# A nanobody against a CobQ/CobB/MinD/ParA domain protein

The starting design was a 113-residue nanobody, modelled against the C-terminal helix and neighbouring surface of a CobQ/CobB/MinD/ParA nucleotide binding domain-containing protein from Gammaproteobacteria. All structures and binding effects here were predicted by computation, and none was measured experimentally.

Target sequence: MTIYVIANQKGGVGKTTLSTNLAVALSKKGKTTLVDGDDQQSSIKWSKRRLQDSITTIALKDNLKEELQQLKQNNKYIVLDVAGRDSAEFRSALLTADVLIIPTQPSQTDIEVLPFVLRLVNTAKQVNKNLKTFVVLNKAPTNNKSTEIDAALELLQQVKSVKTLNTILRDRKQFRDAMIEGKSVLEMGSSKAKDELNEFLVEIL

Starting nanobody: DVQLQASGGGSVQAGGSLRLSCVASQNIDDFVFMGWYRQVPGSQRERVALILDDTIIYAGSVEGRFTISRDNAKNSIYLQMNNLKPEDSAVYYCRATDGQSYWGQGTQVTVSS

Folding the sequences together gives this model.
Amino acid sequence: MTIYVIANQKGGVGKTTLSTNLAVALSKKGKTTLVDGDDQQSSIKWSKRRLQDSITTIALKDNLKEELQQLKQNNKYIVLDVAGRDSAEFRSALLTADVLIIPTQPSQTDIEVLPFVLRLVNTAKQVNKNLKTFVVLNKAPTNNKSTEIDAALELLQQVKSVKTLNTILRDRKQFRDAMIEGKSVLEMGSSKAKDELNEFLVEIL
Amino acid sequence: DVQLQASGGGSVQAGGSLRLSCVASQNIDDFVFMGWYRQVPGSQRERVALILDDTIIYAGSVEGRFTISRDNAKNSIYLQMNNLKPEDSAVYYCRATDGQSYWGQGTQVTVSS
Repeated sequence: MTIYVIANQKGGVGKTTLSTNLAVALSKKGKTTLVDGDDQQSSIKWSKRRLQDSITTIALKDNLKEELQQLKQNNKYIVLDVAGRDSAEFRSALLTADVLIIPTQPSQTDIEVLPFVLRLVNTAKQVNKNLKTFVVLNKAPTNNKSTEIDAALELLQQVKSVKTLNTILRDRKQFRDAMIEGKSVLEMGSSKAKDELNEFLVEIL
Repeated sequence: DVQLQASGGGSVQAGGSLRLSCVASQNIDDFVFMGWYRQVPGSQRERVALILDDTIIYAGSVEGRFTISRDNAKNSIYLQMNNLKPEDSAVYYCRATDGQSYWGQGTQVTVSS
């Protein structure tokens, strides 16, 4: 039984895209529940558009600690899509998680907010000592010569408390098409988006 | 409880071939991915070849020379290694994951000049 948390304080960083694709990959291998902690309920909307092979998707509730105890009994995998703001829900998620994934856009302003969420993570690690924490660049430019990615990686090297993945998830149309269709890029044809997601899975699993 | 048994290593001259096998103690359809890693003493384990459902990923140094395959009926994966080079000498490990990593004990491959 493994609990994945996808979180960042900043909105619009692609948490839902990553959460839904991870949930699809895991659901092929065991019972999986996706918990939607987004204010706009994007994962629930995605789930309602999905036509086959449903994935249990529930809204984040005030009683997350109790809900997680029940979910653990009935699931092999749990994927939590949560805001990285300081809240009882986020603190509860961090205390129970096995893996935390922090998707970040490759801009200086997006990277500068990471220390806030990392302070909460470091506090949680005092109790949850086995928590694995990763940062992944997401919605990155598709141009291989982009200096923005290189600058972002240089800044992230200065952050000692997390591991930055080698995977770079770029701003690909197929990720957006998958969201609209209630699918994962894994359920679509060959693409660079699918390749990037498979590399992500290899690094975090 | 998951057991992975790697075999098929040995000594071969450069240009030669070897076939590695890894047998799992359970149905390999239950893993998110399986694959092969290798390690030279004093170095980290490095990825060689992985298989995830319909996708295969090779390290650049082995692409075109190595072929990973699976046989679900035998709960096995294989690594066919052709045109072996001295740089391919290492202990080869199979790995499987379902969110937790499982490793085989490894099999030694030695390639002589």

Numbering runs sequentially along each chain, without an antibody scheme. The binder's Val32 and Thr97 lay against the target's terminal Leu205, while its Phe33, Leu50 and Leu52 gathered around target Val202. Salt bridges surrounded this nonpolar patch, joining binder Arg47, Asp53, Asp54 and Asp98 to target Glu199, Lys29, Lys194 and Lys76, respectively. Each variant was compared with the parent sequence, meaning the best design at that point.

## Asp53Ser and Thr97Leu

Asp53 in CDR2 formed a salt bridge with target Lys29, and Thr97 in CDR3 rested against target Leu205. Swapping them for serine and leucine was predicted to be strongly deleterious. The variant could not be placed reliably on the target and was dropped. Loss of the charge pair or crowding by leucine could have been responsible.

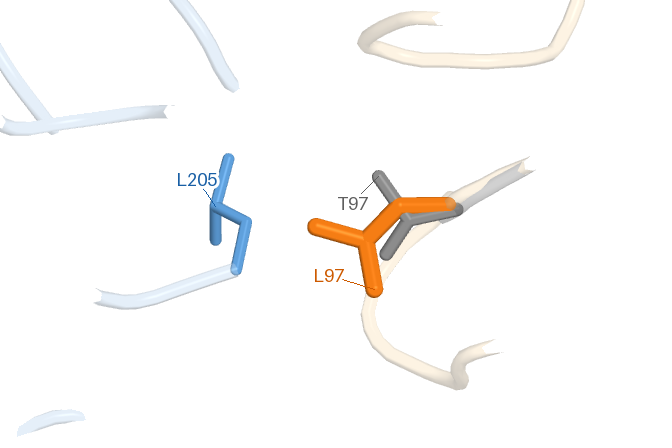
Thr97Leu is overlaid on the parent's pose near target Leu205, with the old side chain gray, the new one orange and the target blue. These views use one predicted model apiece and draw its polar contacts as dashes; the text goes by what most predictions agree on, which may be fewer bonds.

## Phe31Leu and Arg95Tyr

Phe31 in CDR1 made a backbone hydrogen bond to target Lys29, while Arg95 in CDR3 bonded to the backbone of target Leu205. With leucine and tyrosine in their places, the nanobody was predicted to bind far more weakly, and the parent sequence stood. No dependable pose emerged. Tyrosine may have been unable to reproduce arginine's hydrogen bond, although the swaps were not tested separately.

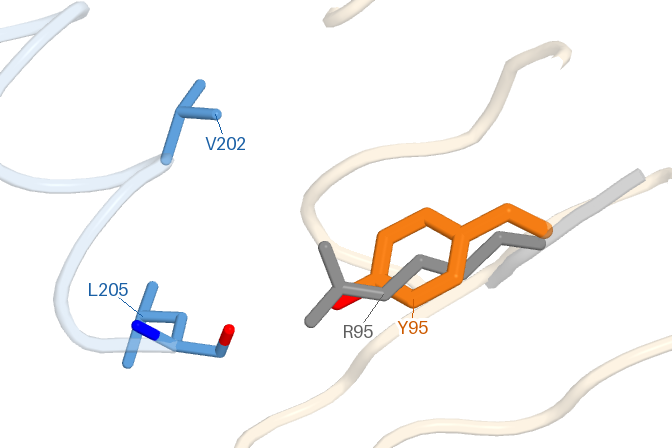
Arg95Tyr is superimposed on the parent's pose beside target Val202 and Leu205.

## Asp30Ser

Asp30 in CDR1 only grazed target Lys29 and Lys76. Serine here was predicted to boost binding, and the swap was carried forward. The new residue grazed the same lysines, so the contacts did not explain the gain. Evidently, an acidic residue near lysines is not always the favored choice.

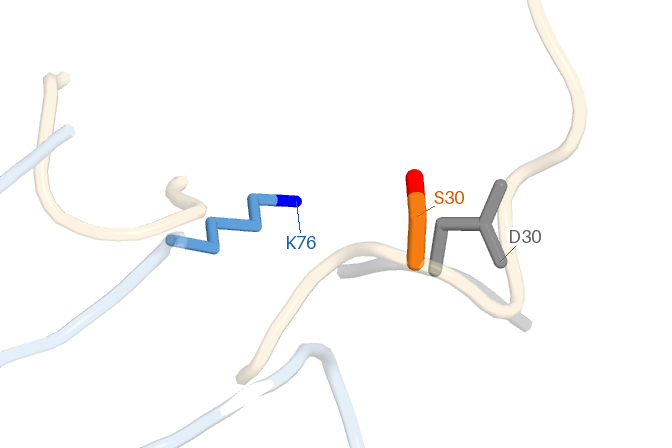
Asp30Ser is shown with target Lys76.

## Thr97Ser

This swap removed a methyl group from Thr97, which lay against target Leu205. It was predicted to be beneficial and joined the parent sequence. Ser97 kept the contact, and binder Phe33 now reached target Leu205 as well. The smaller side chain probably let that leucine settle more closely among the binder's loops.

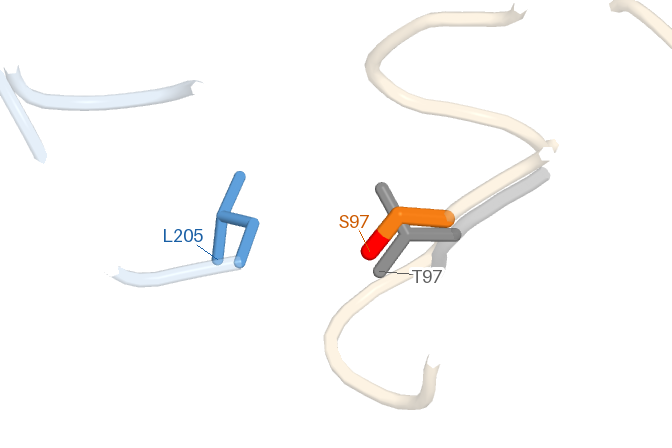
Thr97Ser appears next to target Leu205.

## Asp98Ile and Gln100Leu

In CDR3, Asp98 leaned against target Lys76, formed a salt bridge with it and made a backbone hydrogen bond to target Tyr77. Gln100 had no lasting target contact. The variant carrying isoleucine and leucine at these positions was predicted to bind more tightly and became the parent sequence.

Ile98 gave up target Lys76 but kept the backbone bond, and Leu100 met target Thr2. New hydrogen bonds linked the binder's Gly99 backbone to target Tyr4, and its Arg95 to the backbone of target Val202. Binder Asp53 switched from target Lys29 to Lys28, while binder Phe31 lost its bond to Lys29 and binder Leu52 left Val202. A closer fit of CDR3 against the target's strands may have outweighed these losses, but neither swap could be credited alone.

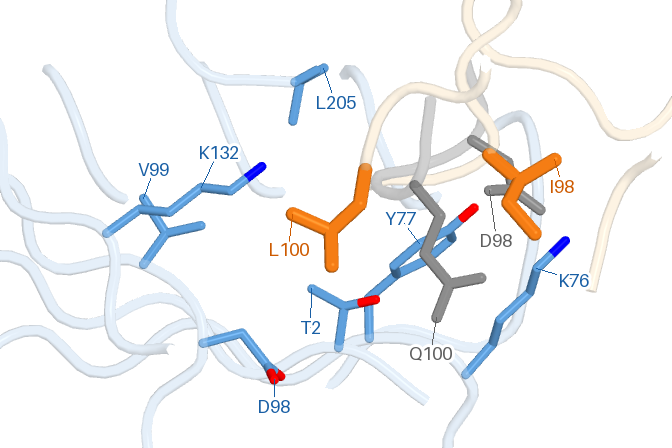
Asp98Ile and Gln100Leu are shown among the target's Thr2, Lys76, Tyr77, Val99, Lys132 and Leu205.

## Arg95Leu and Leu100His

Arg95, hydrogen-bonded to the backbone of target Val202 and Leu205, became leucine, while Leu100, touching target Thr2, became histidine. The pair was predicted to diminish binding greatly and was set aside, with no trustworthy pose to inspect. Arginine suits the exposed carbonyl oxygens at a helix end, to which a leucine side chain cannot donate hydrogen bonds. That explanation would also fit the Arg95Tyr variant, though a second swap clouded each result.

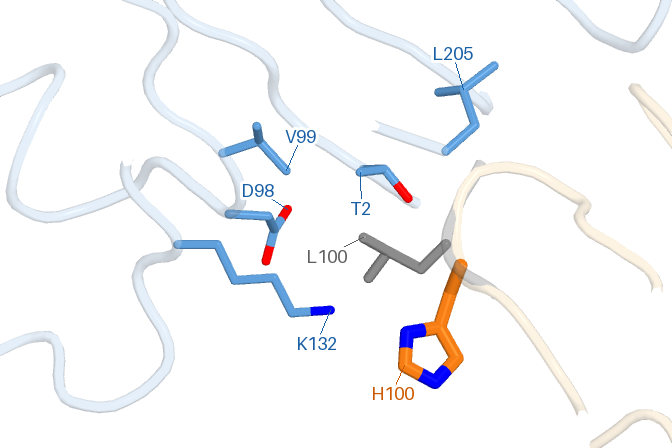
Leu100His is drawn with the target's Thr2, Asp98, Val99, Lys132 and Leu205.

## Ser97Arg

Ser97, in contact with target Leu205, was exchanged for the long, positively charged arginine. Much weaker binding was predicted, so serine stayed. The complex could not be modelled with confidence, but a shortage of room would fit the whole series: serine was favored over threonine, and variants with leucine or arginine fared badly.

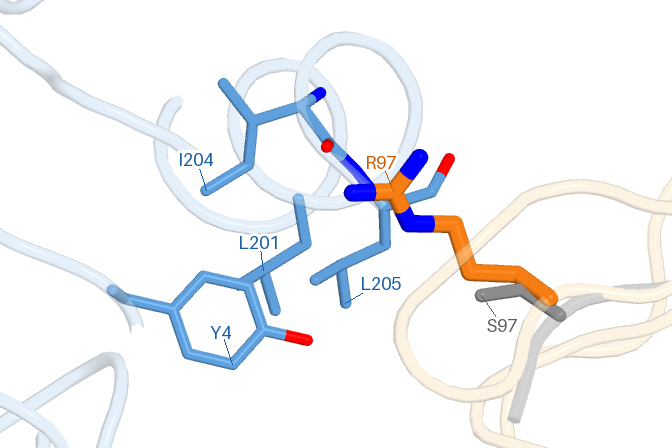
Ser97Arg is laid onto the parent's pose among target Tyr4, Leu201, Ile204 and Leu205.

## Leu52Tyr

Leu52 in CDR2 by now made only glancing contact with target Asn198. A swap to tyrosine was predicted to be highly deleterious and was not kept. No reliable binding arrangement was found. The aromatic ring may have been too bulky for the space beside the target helix.

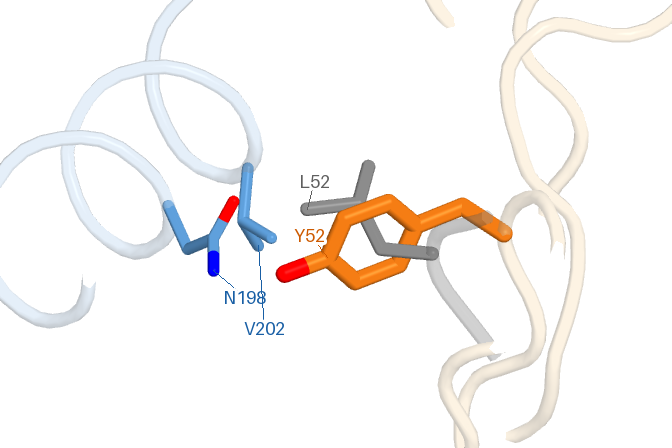
Leu52Tyr is shown beside target Asn198 and Val202.

## Leu52Thr

The same Leu52, lightly brushing target Asn198, was changed to the smaller, more polar threonine. This variant was predicted to bind more weakly, and leucine remained. Thr52 had no persistent target contact, and the salt bridge from binder Asp53 moved from target Lys28 to Lys29. Together with the tyrosine result, this suggested a preference for a medium-sized nonpolar side chain.

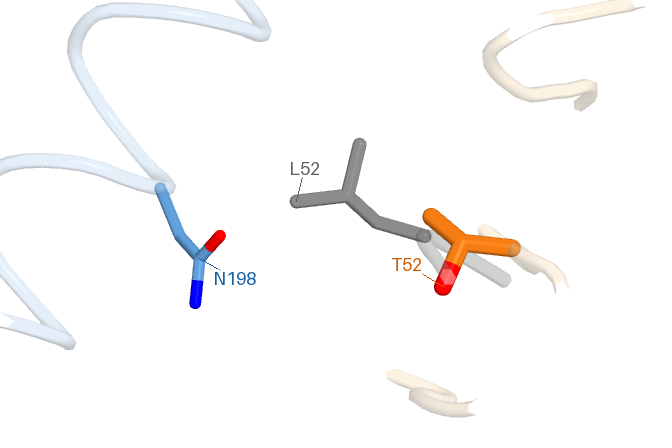
Leu52Thr appears with target Asn198.

## Phe31Tyr

This swap added a hydroxyl to Phe31, which in the parent sequence scarcely reached target Lys29. The addition was predicted to diminish binding sharply and was discarded. The variant's placement was uncertain, and the sparse original contact did not explain so large an effect. The phenyl ring may help shape CDR1 in a setting that tolerates a hydroxyl poorly.

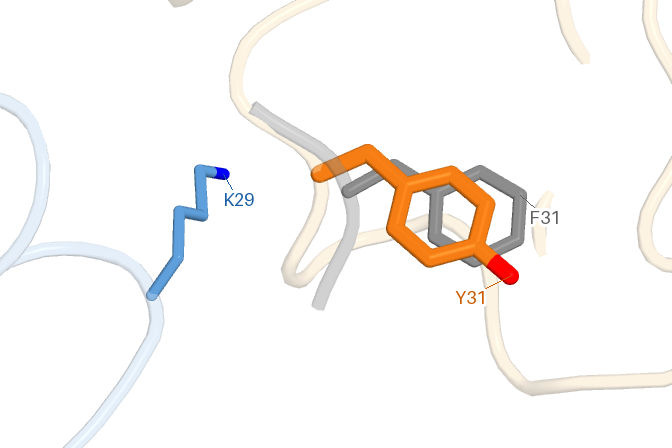
Phe31Tyr is overlaid on the parent's pose near target Lys29.

## Thr55Tyr and Leu100Ile

Thr55 in CDR2 by this stage only skimmed target Lys194 and Asn198, and Leu100 rested on target Thr2. Replacing them with tyrosine and isoleucine was predicted to be beneficial, and both swaps entered the parent sequence.

Tyr55 lay across target Asp195, Asn198 and Glu199 and hydrogen-bonded to Glu199. Ile100 preserved the contact with target Thr2, and binder Asp53 now bridged to both target Lys28 and Lys29. Tyrosine suits a polar helix face because its ring covers side-chain carbons while its hydroxyl can bond to a carboxylate. That was a plausible source of the gain, though isoleucine may also have contributed.

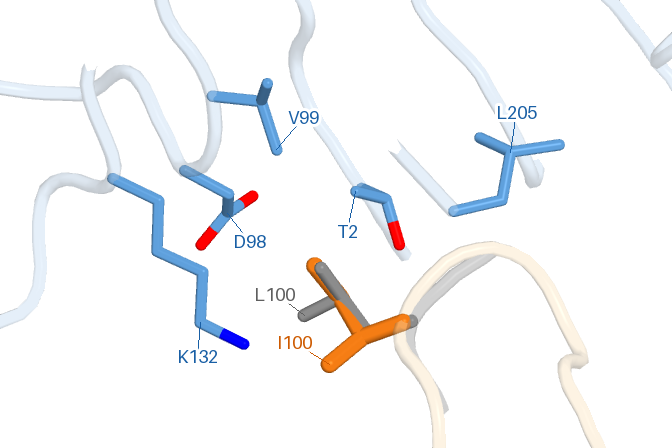
Leu100Ile is shown with the target's Thr2, Asp98, Val99, Lys132 and Leu205.

## Gly99Ser

Gly99 in CDR3, whose backbone hydrogen-bonded to target Tyr4, was replaced by serine. The variant was predicted to bind much more weakly, and glycine was retained. No convincing pose was obtained. The loop may have needed a backbone conformation that favors glycine, or lacked room for a side chain so close to the target.

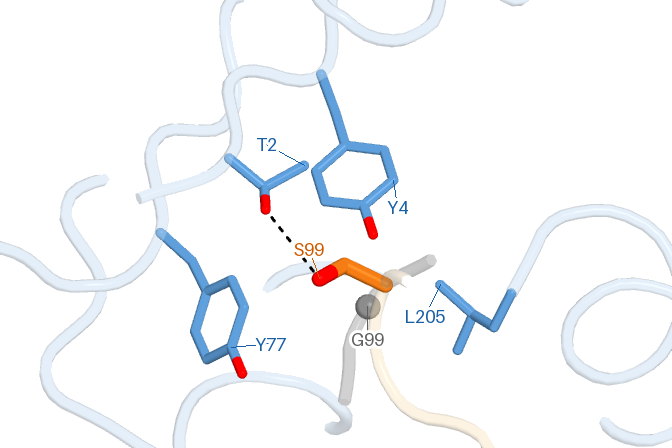
Gly99Ser is drawn among target Thr2, Tyr4, Tyr77 and Leu205.

## Ser101Asn

Ser101 in CDR3 hydrogen-bonded to the backbone of target Leu205. Asparagine in its place was predicted to be severely deleterious, leaving the parent sequence unchanged. The modelling settled on no clear complex. Asparagine can also donate hydrogen bonds, but its longer side chain probably could not match serine's geometry at the end of the target chain.

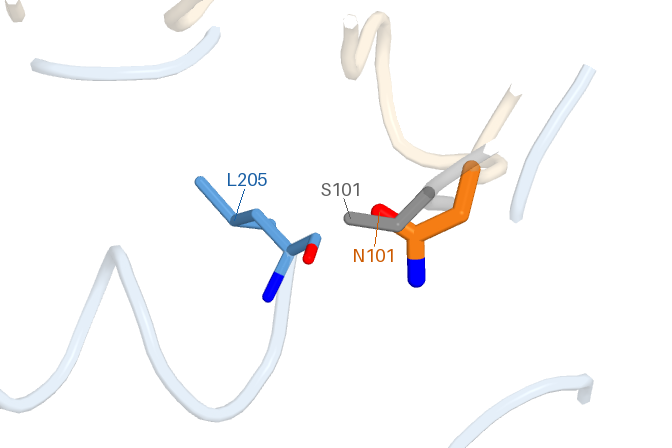
Ser101Asn appears beside target Leu205.

## Ser30Asp

Ser30 lay at the fringe of target Lys29, Lys76 and Tyr77, and this swap restored the original aspartate. The reversal was predicted to diminish binding greatly, so serine was kept. Asp30 made only faint contact with target Lys29 and Lys76, and binder Asp53 lost its salt bridge to Lys29. The added charge may have disturbed that pairing, although this would not explain the earlier gain from serine, which came with no change in the bridge.

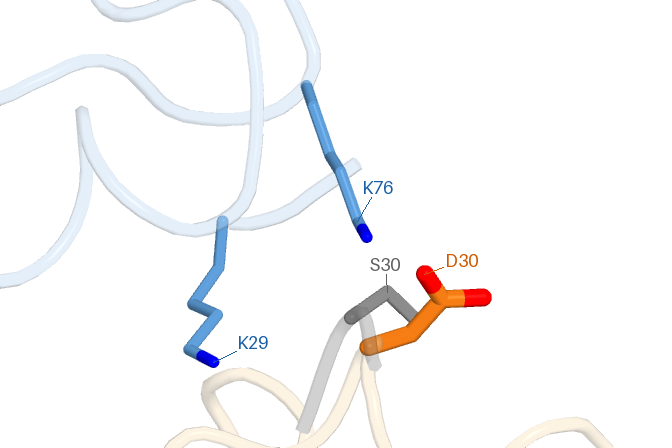
Ser30Asp is shown with target Lys29 and Lys76.

## Phe33Arg

Phe33 in CDR1, which covered target Val202 and Leu205, was swapped for arginine. Far weaker binding was predicted, and the variant was rejected. It had no credible pose, most likely because a charged group had replaced an aromatic ring at the nonpolar centre of the interface.

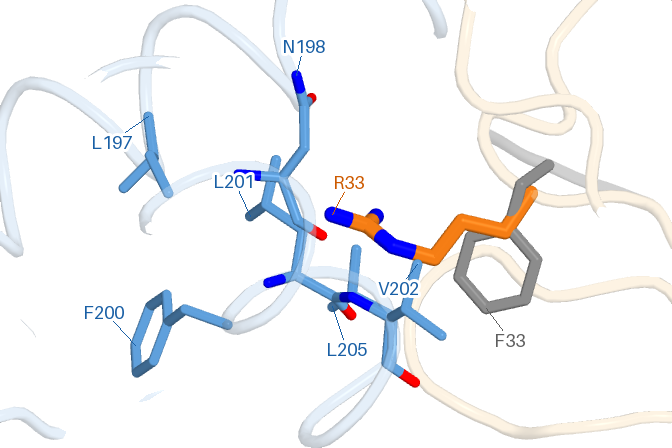
Phe33Arg is drawn with target residues including Asn198, Leu201, Val202 and Leu205.

## The final design

The best design was the variant that introduced Thr55Tyr and Leu100Ile. It differed from the start by Asp30Ser, Thr55Tyr, Thr97Ser, Asp98Ile and Gln100Ile, and it was predicted to bind far more tightly, with a confidently modelled interface.

Final nanobody: DVQLQASGGGSVQAGGSLRLSCVASQNIDSFVFMGWYRQVPGSQRERVALILDDYIIYAGSVEGRFTISRDNAKNSIYLQMNNLKPEDSAVYYCRASIGISYWGQGTQVTVSS

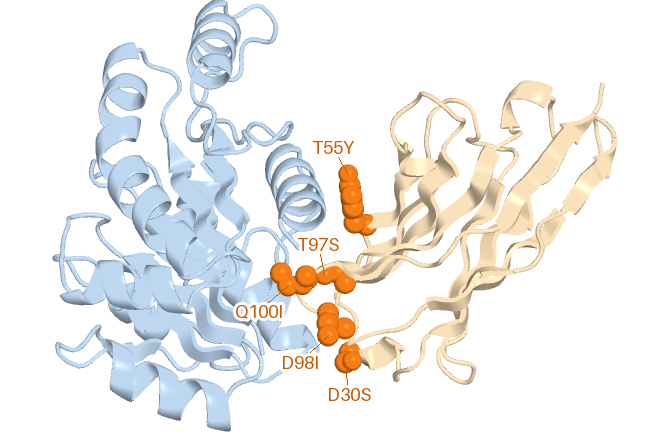
The whole final complex is shown with the target pale blue, the binder pale orange and the side chains changed from the start as orange spheres.

## What this target wants from a binder

The predictions favored a nonpolar cover over target Leu201, Val202 and Leu205, supplied by binder Val32, Phe33, Leu50 and Leu52, with a small serine at binder position 97. Hydrogen bonds from binder Arg95 and Ser101 held the backbone at the target's C-terminus. Around this centre, binder Arg47 paired with target Glu199, and the acidic Asp53 and Asp54 met target lysines.

At the edges, the favored binder had a neutral serine at 30, a tyrosine at 55 lying along the helix, and aliphatic residues at 98 and 100 flanking Gly99. Support for the choices at 55, 98 and 100 came only from paired swaps.

The predictions argued against bulk at binder position 97, a positive charge at 33, a negative charge at 30, and tyrosine or threonine at 52. Replacing Asp53 or Arg95 also looked risky, though neither was changed alone. Even the modest enlargements Phe31Tyr, Gly99Ser and Ser101Asn carried large predicted costs.